The target is an HTH gntR-type domain-containing protein from Actinomycetes.

Target sequence: MDIDIDPDSSTAPFDQLRLQIIEQVRSGQLIAGTKIPTVRALAVEVGLAPNTVAKAYRELGEQGVIETRGKQGTFIASGGDPIRAGAEKAATGYVHELRKLGVSDEEILGFVQSALRGAE

Starting minibinder sequence: GEELEEYLYKLFGKLYDSEDNSDFEYILSSAARELGIDYDFLMEQFDNFIIKGDGFVDYLKENL

This is the structural model for those sequences.
Amino acid sequence: MDIDIDPDSSTAPFDQLRLQIIEQVRSGQLIAGTKIPTVRALAVEVGLAPNTVAKAYRELGEQGVIETRGKQGTFIASGGDPIRAGAEKAATGYVHELRKLGVSDEEILGFVQSALRGAE
Amino acid sequence: GEELEEYLYKLFGKLYDSEDNSDFEYILSSAARELGIDYDFLMEQFDNFIIKGDGFVDYLKENL
């Protein structure tokens, strides 16, 4: 894993770290099942504060980019593409909210189709 | 038990807020010594806490 943090950048170090990991996942440099360092190990390796790395890892976990496999460690998730993960989360949220309103599954699909036609 | 779970949540909250690698190491090693737990094992549980979130307690019960 190649991480290059610019301390003089206007982008916060945790965002630089997070975005670099995401870019390497998207480019195929980090493939699903690749083991990544612990928070402590990476913090020492790249010279970042441990809370900076922990914040990046928490956000990556929330985005579905990384996952822990217990005693085996932390890995790039099989659905680690953040665009795909974000799209799946948005779709799940949409379905959940409309079901709470009593909207049928058929109407749920219909609203998506209408939105696509209107989003030209 | 629940007392250990509460201790671990407080510990890992401190570690999550740590801005200094020396403080992080001190807090973690001190806790490992206090609990009589392997340092590397405790560090792995911190990463699980970060990533598993609300599921961490259930994970810990299954693997301890």
């Amino acid at each position: 894993m190649d991480i290059d943090i610019d301390p003089d950048s206007s982008t916060a170090p945790f965002d630089q770290l997070r975005l670099q990991i995401i870019e390497q996942v998207r480019s195929g440099q980090l493939i699903a099942g690749t083991k990544i360092p612990t928070v402590r190990a990476l913090a020492v390796e790249v010279g970042l504060a441990p809370n900076t790395v922990a914040k990046a890892y928490r956000e990556l976990g929330e985005q579905g980019v990384i996952e822990t496999r217990g005693k085996q460690g932390t890995f790039i998730a099989s659905g680690g593409d953040p665009i795909r993960a974000g799209a799946e989360k948005a779709a799940t949220g949409y379905v959940h909210e409309l079901r709470k309103l009593g909207v049928s599954d058929e109407e749920i699909l219909g609203f998506v189709q209408s939105a696509l036609r209107g989003a030209e | 038990g629940e007392e250990l779970e509460e201790y671990l949540y407080k510990l890992f909250g401190k570690l999550y807020d740590s801005e200094d690698n020396s403080d992080f190491e001190y807090i973690l090693s001190s806790a490992a010594r206090e609990l009589g737990i392997d340092y590397d094992f405790l560090m792995e549980q911190f990463d699980n806490f970060i990533i598993k979130g609300d599921g961490f307690v259930d994970y810990l019960k299954e693997n301890l």

All structures and binding outcomes here are computational predictions, and none has been measured.

The first mutant, E44L/N48H, changed the binder's third helix, where Glu44 grazed target Lys71 and Asn48 hydrogen-bonded to target Thr68. It was predicted to be strongly advantageous and became the parent. Leu44 packed against Lys71, while His48 kept the hydrogen bond and added packing on Thr68. Both probably buried more surface, though their contributions could not be separated.

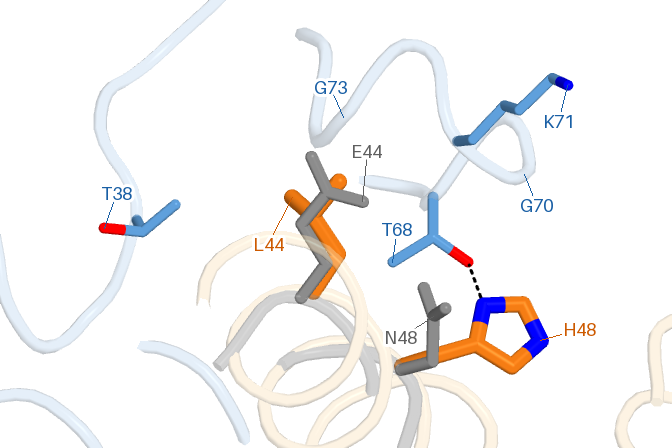
N48H and E44L near target Thr68 and Lys71, with old side chains in gray, new ones in orange and target residues in blue. Throughout, dashed lines are the polar contacts of just the one model drawn; some don't hold up in repeat predictions, and the text doesn't count them.

Y16F/M43L altered Tyr16, which lay in the first helix against target Ala54, Lys55 and Arg58, and Met43, which rested on target Thr38 and Arg40 from the third. The prediction was that this pair would be damaging. Phe16 kept the same partners, but Leu43 retained only Arg40. Either the lost Thr38 contact or the missing tyrosine hydroxyl may have mattered.

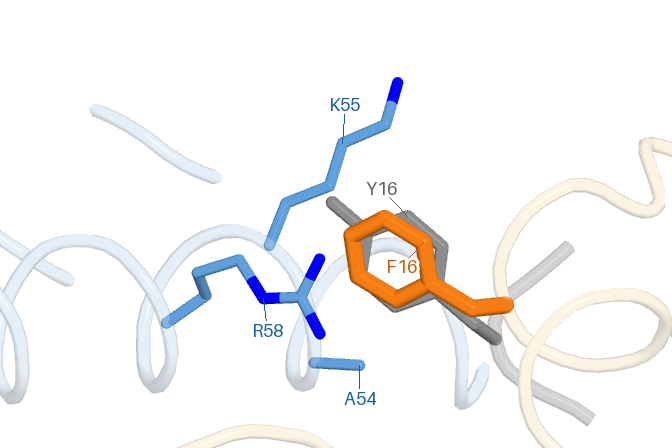
Y16F beside target Ala54, Lys55 and Arg58.

In E25K/Y39W/L44Q, the outgoing residues were Glu25, salt-bridged to target Arg40 from the second helix, Tyr39, which brushed that arginine, and Leu44, on target Lys71. The mutant was predicted to be severely damaging, and no reliable complex emerged. Placing a positive lysine beside Arg40 was a plausible cause, although the other substitutions could have contributed.

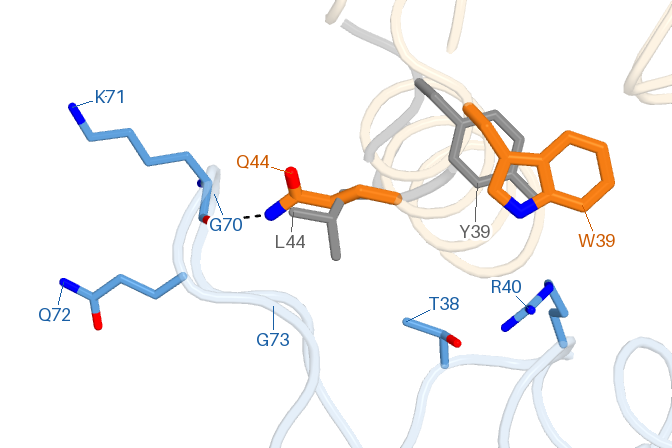
L44Q and Y39W near target Thr38, Arg40 and Lys71.

D20G removed a side chain from the loop after the first helix, where Asp20 only skimmed target Pro50. It was predicted to be damaging. Gly20 made no persistent contact, binder Asp17 and Ser18 lost their backbone hydrogen bonds to target Asn51, and binder Tyr16 left target Lys55. Glycine's flexibility may have loosened a loop that positioned these neighbors.

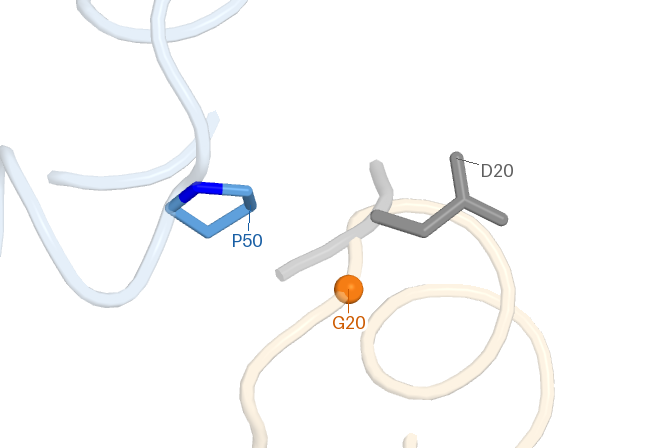
D20G beside target Pro50.

D17T/E19Y/N21F changed the same region. Asp17 had a backbone hydrogen bond to target Asn51, Glu19 lightly touched target Ala49, Pro50 and Asn51, and Asn21 packed on Pro50 while hydrogen-bonding to the backbone of target Leu48. Heavy damage was predicted, with no dependable binding arrangement. Phenylalanine cannot make Asn21's side-chain hydrogen bond, and the added rings may have crowded the loop.

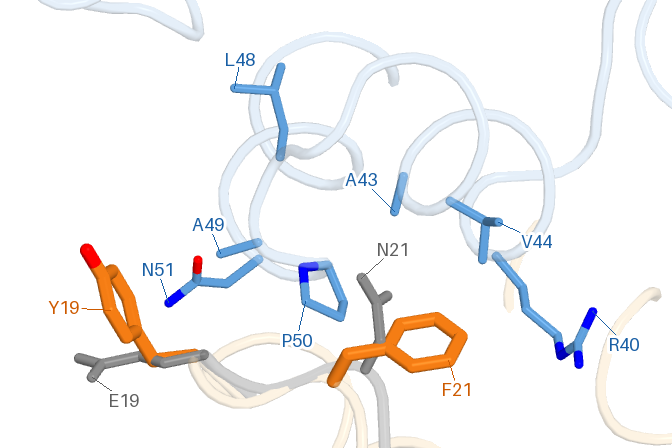
N21F and E19Y near target Leu48, Ala49, Pro50 and Asn51.

E19F/N21D again replaced Glu19, at the fringe of target Pro50, and Asn21, the partner of target Leu48. This too was predicted to be very damaging. Phe19 packed on target Val39, Pro50 and Asn51, but Asp21 had no lasting contact, and binder Tyr16 lost its packing in the shifted complex. Aspartate lacks asparagine's hydrogen-bond donor, so it probably could not hold the Leu48 backbone.

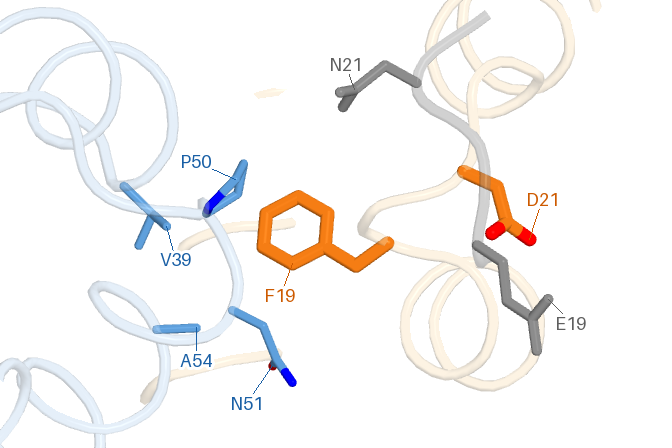
E19F and N21D near target Val39, Pro50 and Asn51, with the old binder overlaid on the new pose.

E25M/I50L/I51L involved the acid paired with target Arg40 and two isoleucines ending the third helix. Ile50 sat on target Ala54, Tyr57 and Arg58, and Ile51 on target Ile66, Thr68 and Thr74. The combination was predicted to be highly damaging and gave no trustworthy complex. Methionine cannot form a salt bridge, and leucine's different branching may have fitted poorly, but neither effect was isolated.

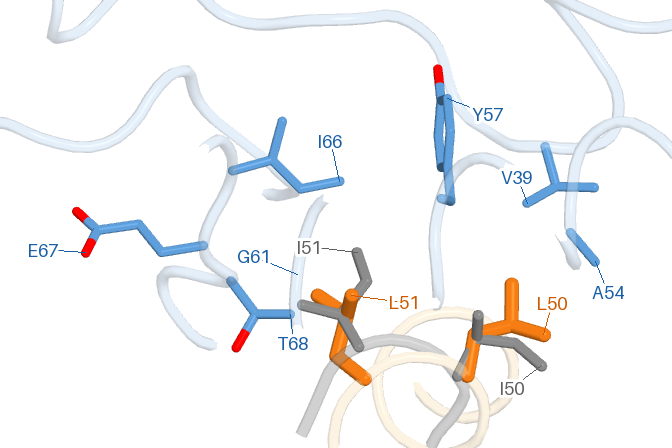
I51L and I50L near target Ala54, Tyr57, Ile66 and Thr68.

S18Y replaced a loop serine whose backbone hydrogen-bonded to that of target Asn51. Its predicted effect was severely damaging. Tyr18 still made a backbone hydrogen bond to Asn51, but binder Asp17 and Asn21 lost their bonds, and binder Tyr59 left target Gly70. The large ring seemed to force the binder to sit differently.

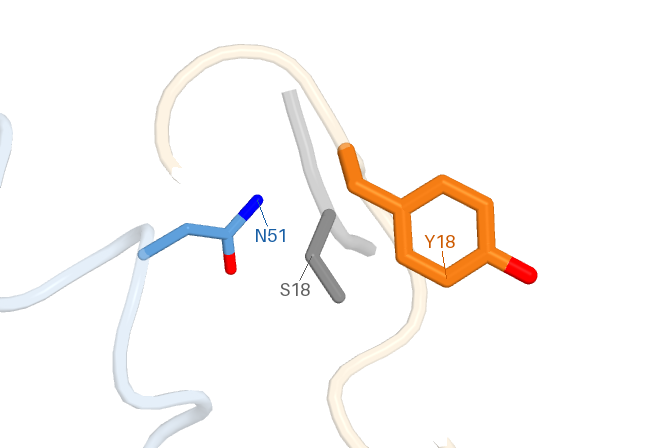
S18Y beside target Asn51, with the old binder overlaid on the new pose.

N21H/K52E changed Asn21, on target Leu48 and Pro50, and Lys52, a loop residue just reaching target Thr68. It was predicted to be strongly damaging. Glu52 gained a hydrogen bond to Thr68, but His21 merely packed on target Ala49. The backbone bonds from binder Asp17 and Ser18 to target Asn51 vanished, as did binder Phe24's packing on target Arg40. Asparagine's compact amide may have suited this spot better than a ring.

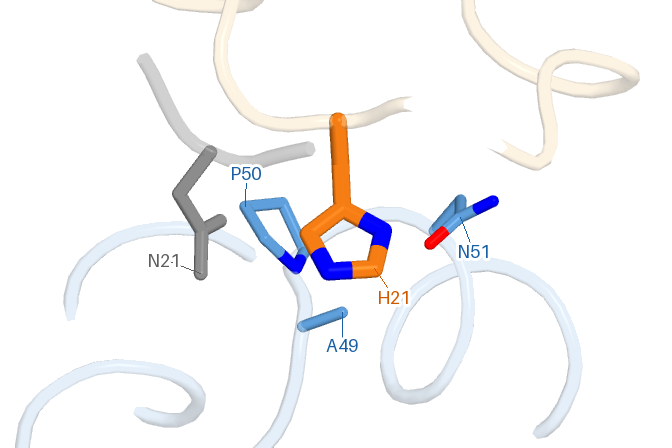
N21H near target Ala49, Pro50 and Asn51, with the old binder overlaid on the new pose.

S18G/D20N/Y39F replaced Ser18, bonded to target Asn51, along with Asp20 and Tyr39, which grazed target Pro50 and Arg40 respectively. The modelled outcome was damaging. Gly18 kept a backbone bond to Asn51, Asn20 had no stable contact, and Phe39 remained peripheral. Binder Asp17 and Asn21 lost their hydrogen bonds, suggesting that the loop had again been disturbed.

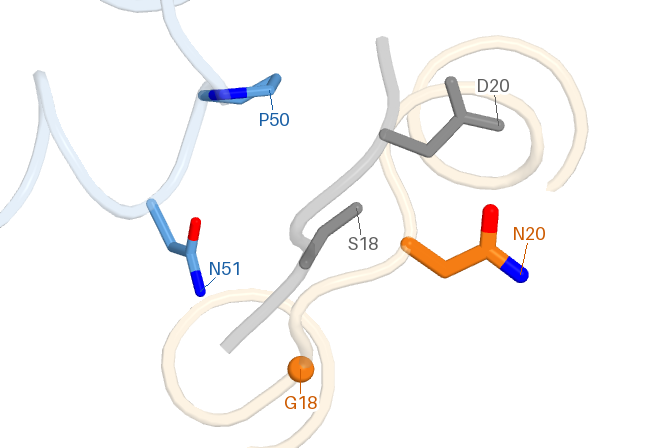
S18G and D20N near target Pro50 and Asn51.

E25W changed only the glutamate that packed and formed a salt bridge with target Arg40. This substitution was predicted to be very damaging, leaving no credible complex. Tryptophan removed the charge and added bulk. Together with the lysine and methionine mutants, it suggested that this position needed an acid.

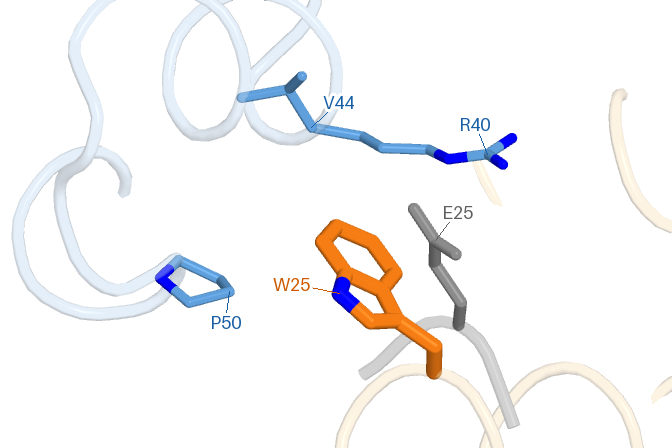
E25W near target Arg40, Val44 and Pro50.

I51N/K52R replaced Ile51, nestled against target Ile66, Thr68 and Thr74, and Lys52, at the edge of Thr68. A strongly damaging effect was predicted, and the binder could not be placed with confidence. Lysine to arginine is conservative, so putting a polar amide where a hydrophobic side chain had packed was the likelier cause.

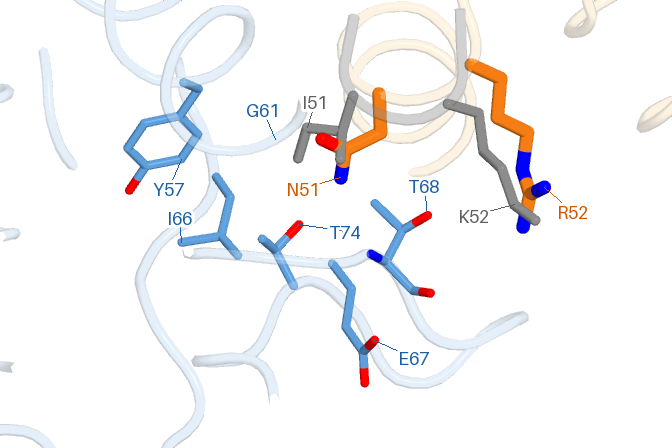
I51N and K52R near target Ile66, Thr68 and Thr74.

G53P changed a glycine in the loop after the third helix that had no consistent target contact. It was predicted to be advantageous and was carried forward. Pro53 packed on target Arg58, and binder Ile50 gained a backbone hydrogen bond to that arginine. Proline may have stiffened the loop usefully, even though binder Asp17, Ser18 and Asn21 lost hydrogen bonds seen in the parent.

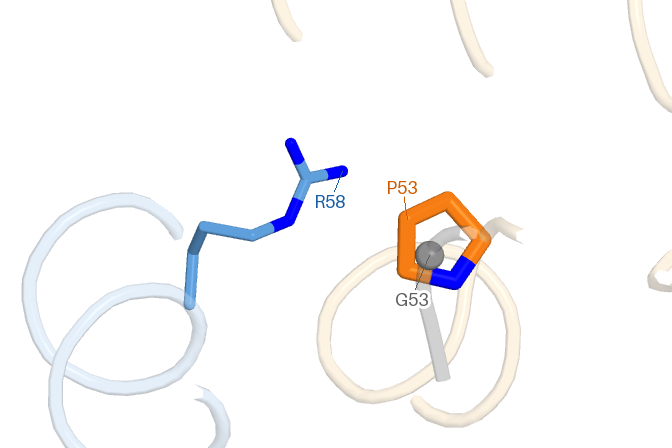
G53P beside target Arg58.

E25D/M43V shortened two side chains that lay on target Arg40, with Glu25 also supplying the salt bridge. Predicted to be advantageous, this mutant became the parent. Asp25 preserved the bridge and packing, Val43 rested on target Thr38, and binder Phe46 gained target Ala54, while binder Leu44 loosened from target Lys71. The shorter pair may have let the helices settle closer without giving up the charge.

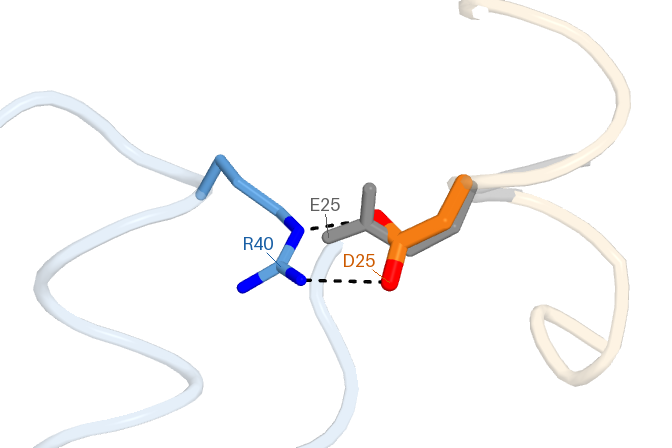
E25D beside target Arg40.

V43Y/L44R replaced Val43, on target Thr38, and Leu44, now only skirting target Thr38, Lys71 and Gly73. The pair was predicted to be badly damaging. Tyr43 packed on target Arg40 instead of Thr38, and Arg44 found no regular partner. The ring may have been too large, and the arginine may have been repelled by Lys71.

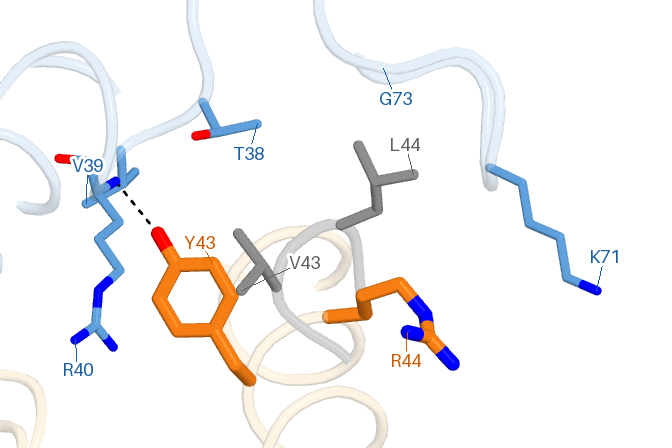
V43Y and L44R near target Thr38, Arg40 and Lys71.

In D17N/R33K/Y39F, neither Asp17 nor the second helix's Arg33 had a sustained target contact in the parent, while Tyr39 brushed target Arg40. The prediction was advantageous, and all three substitutions were kept. Asn17 and Lys33 made no persistent contacts, but Phe39 packed on Arg40. That packing may have helped, although Y39F had also appeared in a mutant predicted to be damaging and was never tested alone.

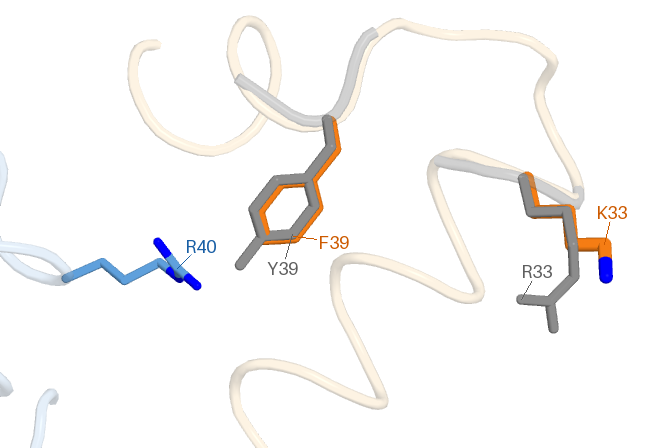
Y39F and R33K, shown with target Arg40.

S18G/K52Q replaced Ser18, whose backbone bonded to target Asn51, and Lys52, which now packed on target Thr68. It was predicted to be tolerated, with essentially no change, and the parent was retained. Both new residues only grazed those partners, and binder Asn21 lost packing on target Pro50 and Asn51. The contacts did not explain why these losses cost so little.

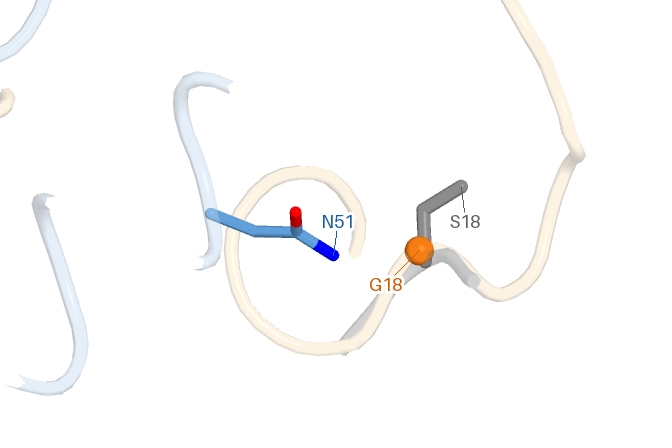
S18G beside target Asn51.

Q45A/G55T changed Gln45, which lightly met target Lys71 from the third helix, and Gly55, a loop residue with no regular target contact. This mutant was predicted to be advantageous and was adopted. Neither new residue engaged the target steadily, yet binder Asn17 gained a backbone bond to target Asn51, binder Ser18 regained its backbone-to-backbone bond there, and binder Asn21 packed on target Ala43. The effect was probably indirect, since alanine favors helices and threonine is less flexible than glycine.

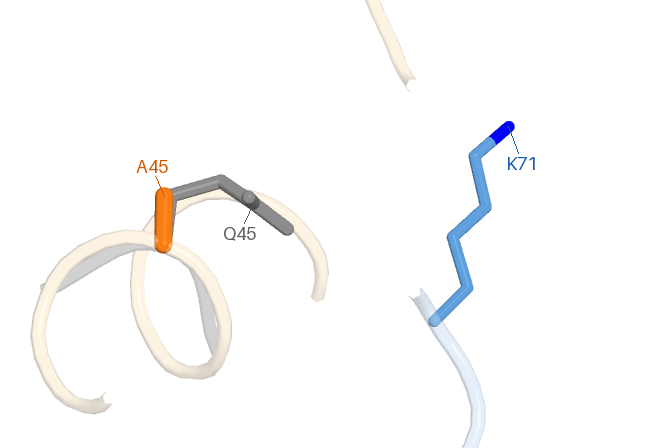
Q45A beside target Lys71.

The best design overall carried D17N/E25D/R33K/Y39F/M43V/E44L/Q45A/N48H/G53P/G55T. It was predicted to be far better than the starting binder, with a confidently modelled interface.

Final sequence: GEELEEYLYKLFGKLYNSEDNSDFDYILSSAAKELGIDFDFLVLAFDHFIIKPDTFVDYLKENL

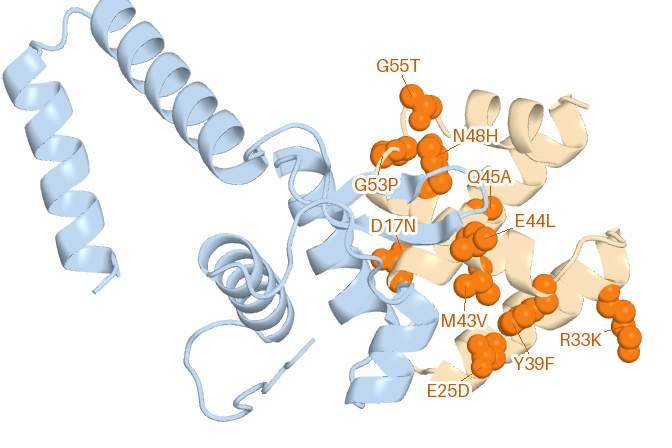
The final complex, with the target in pale blue, the binder in pale orange and side chains that differ from the start as orange spheres.

For this target, the predictions favored an acid at binder position 25 to pair with target Arg40, with Phe24, Phe39 and a compact Val43 packed around that arginine. They also favored hydrophobic isoleucines at binder positions 50 and 51, against target Ala54, Tyr57, Arg58, Ile66 and Thr68. Nearby, binder Asp47 hydrogen-bonded to target Thr74 and the Val39 backbone, His48 bonded to target Thr68, and Leu44 lay on target Lys71. Around target Leu48 to Asn51, the preferred binder had a small residue at 18, aspartate at 20 and asparagine at 21, with Tyr16 resting on target Ala54 and Lys55. Proline at binder position 53 was favored on its own, whereas most other preferences came from combined substitutions.

The predictions argued against losing the acid at binder position 25, putting bulky rings at 18, 21 or 43, placing glycine at 20, making 51 polar, or bringing positive charge toward target Arg40 or Lys71.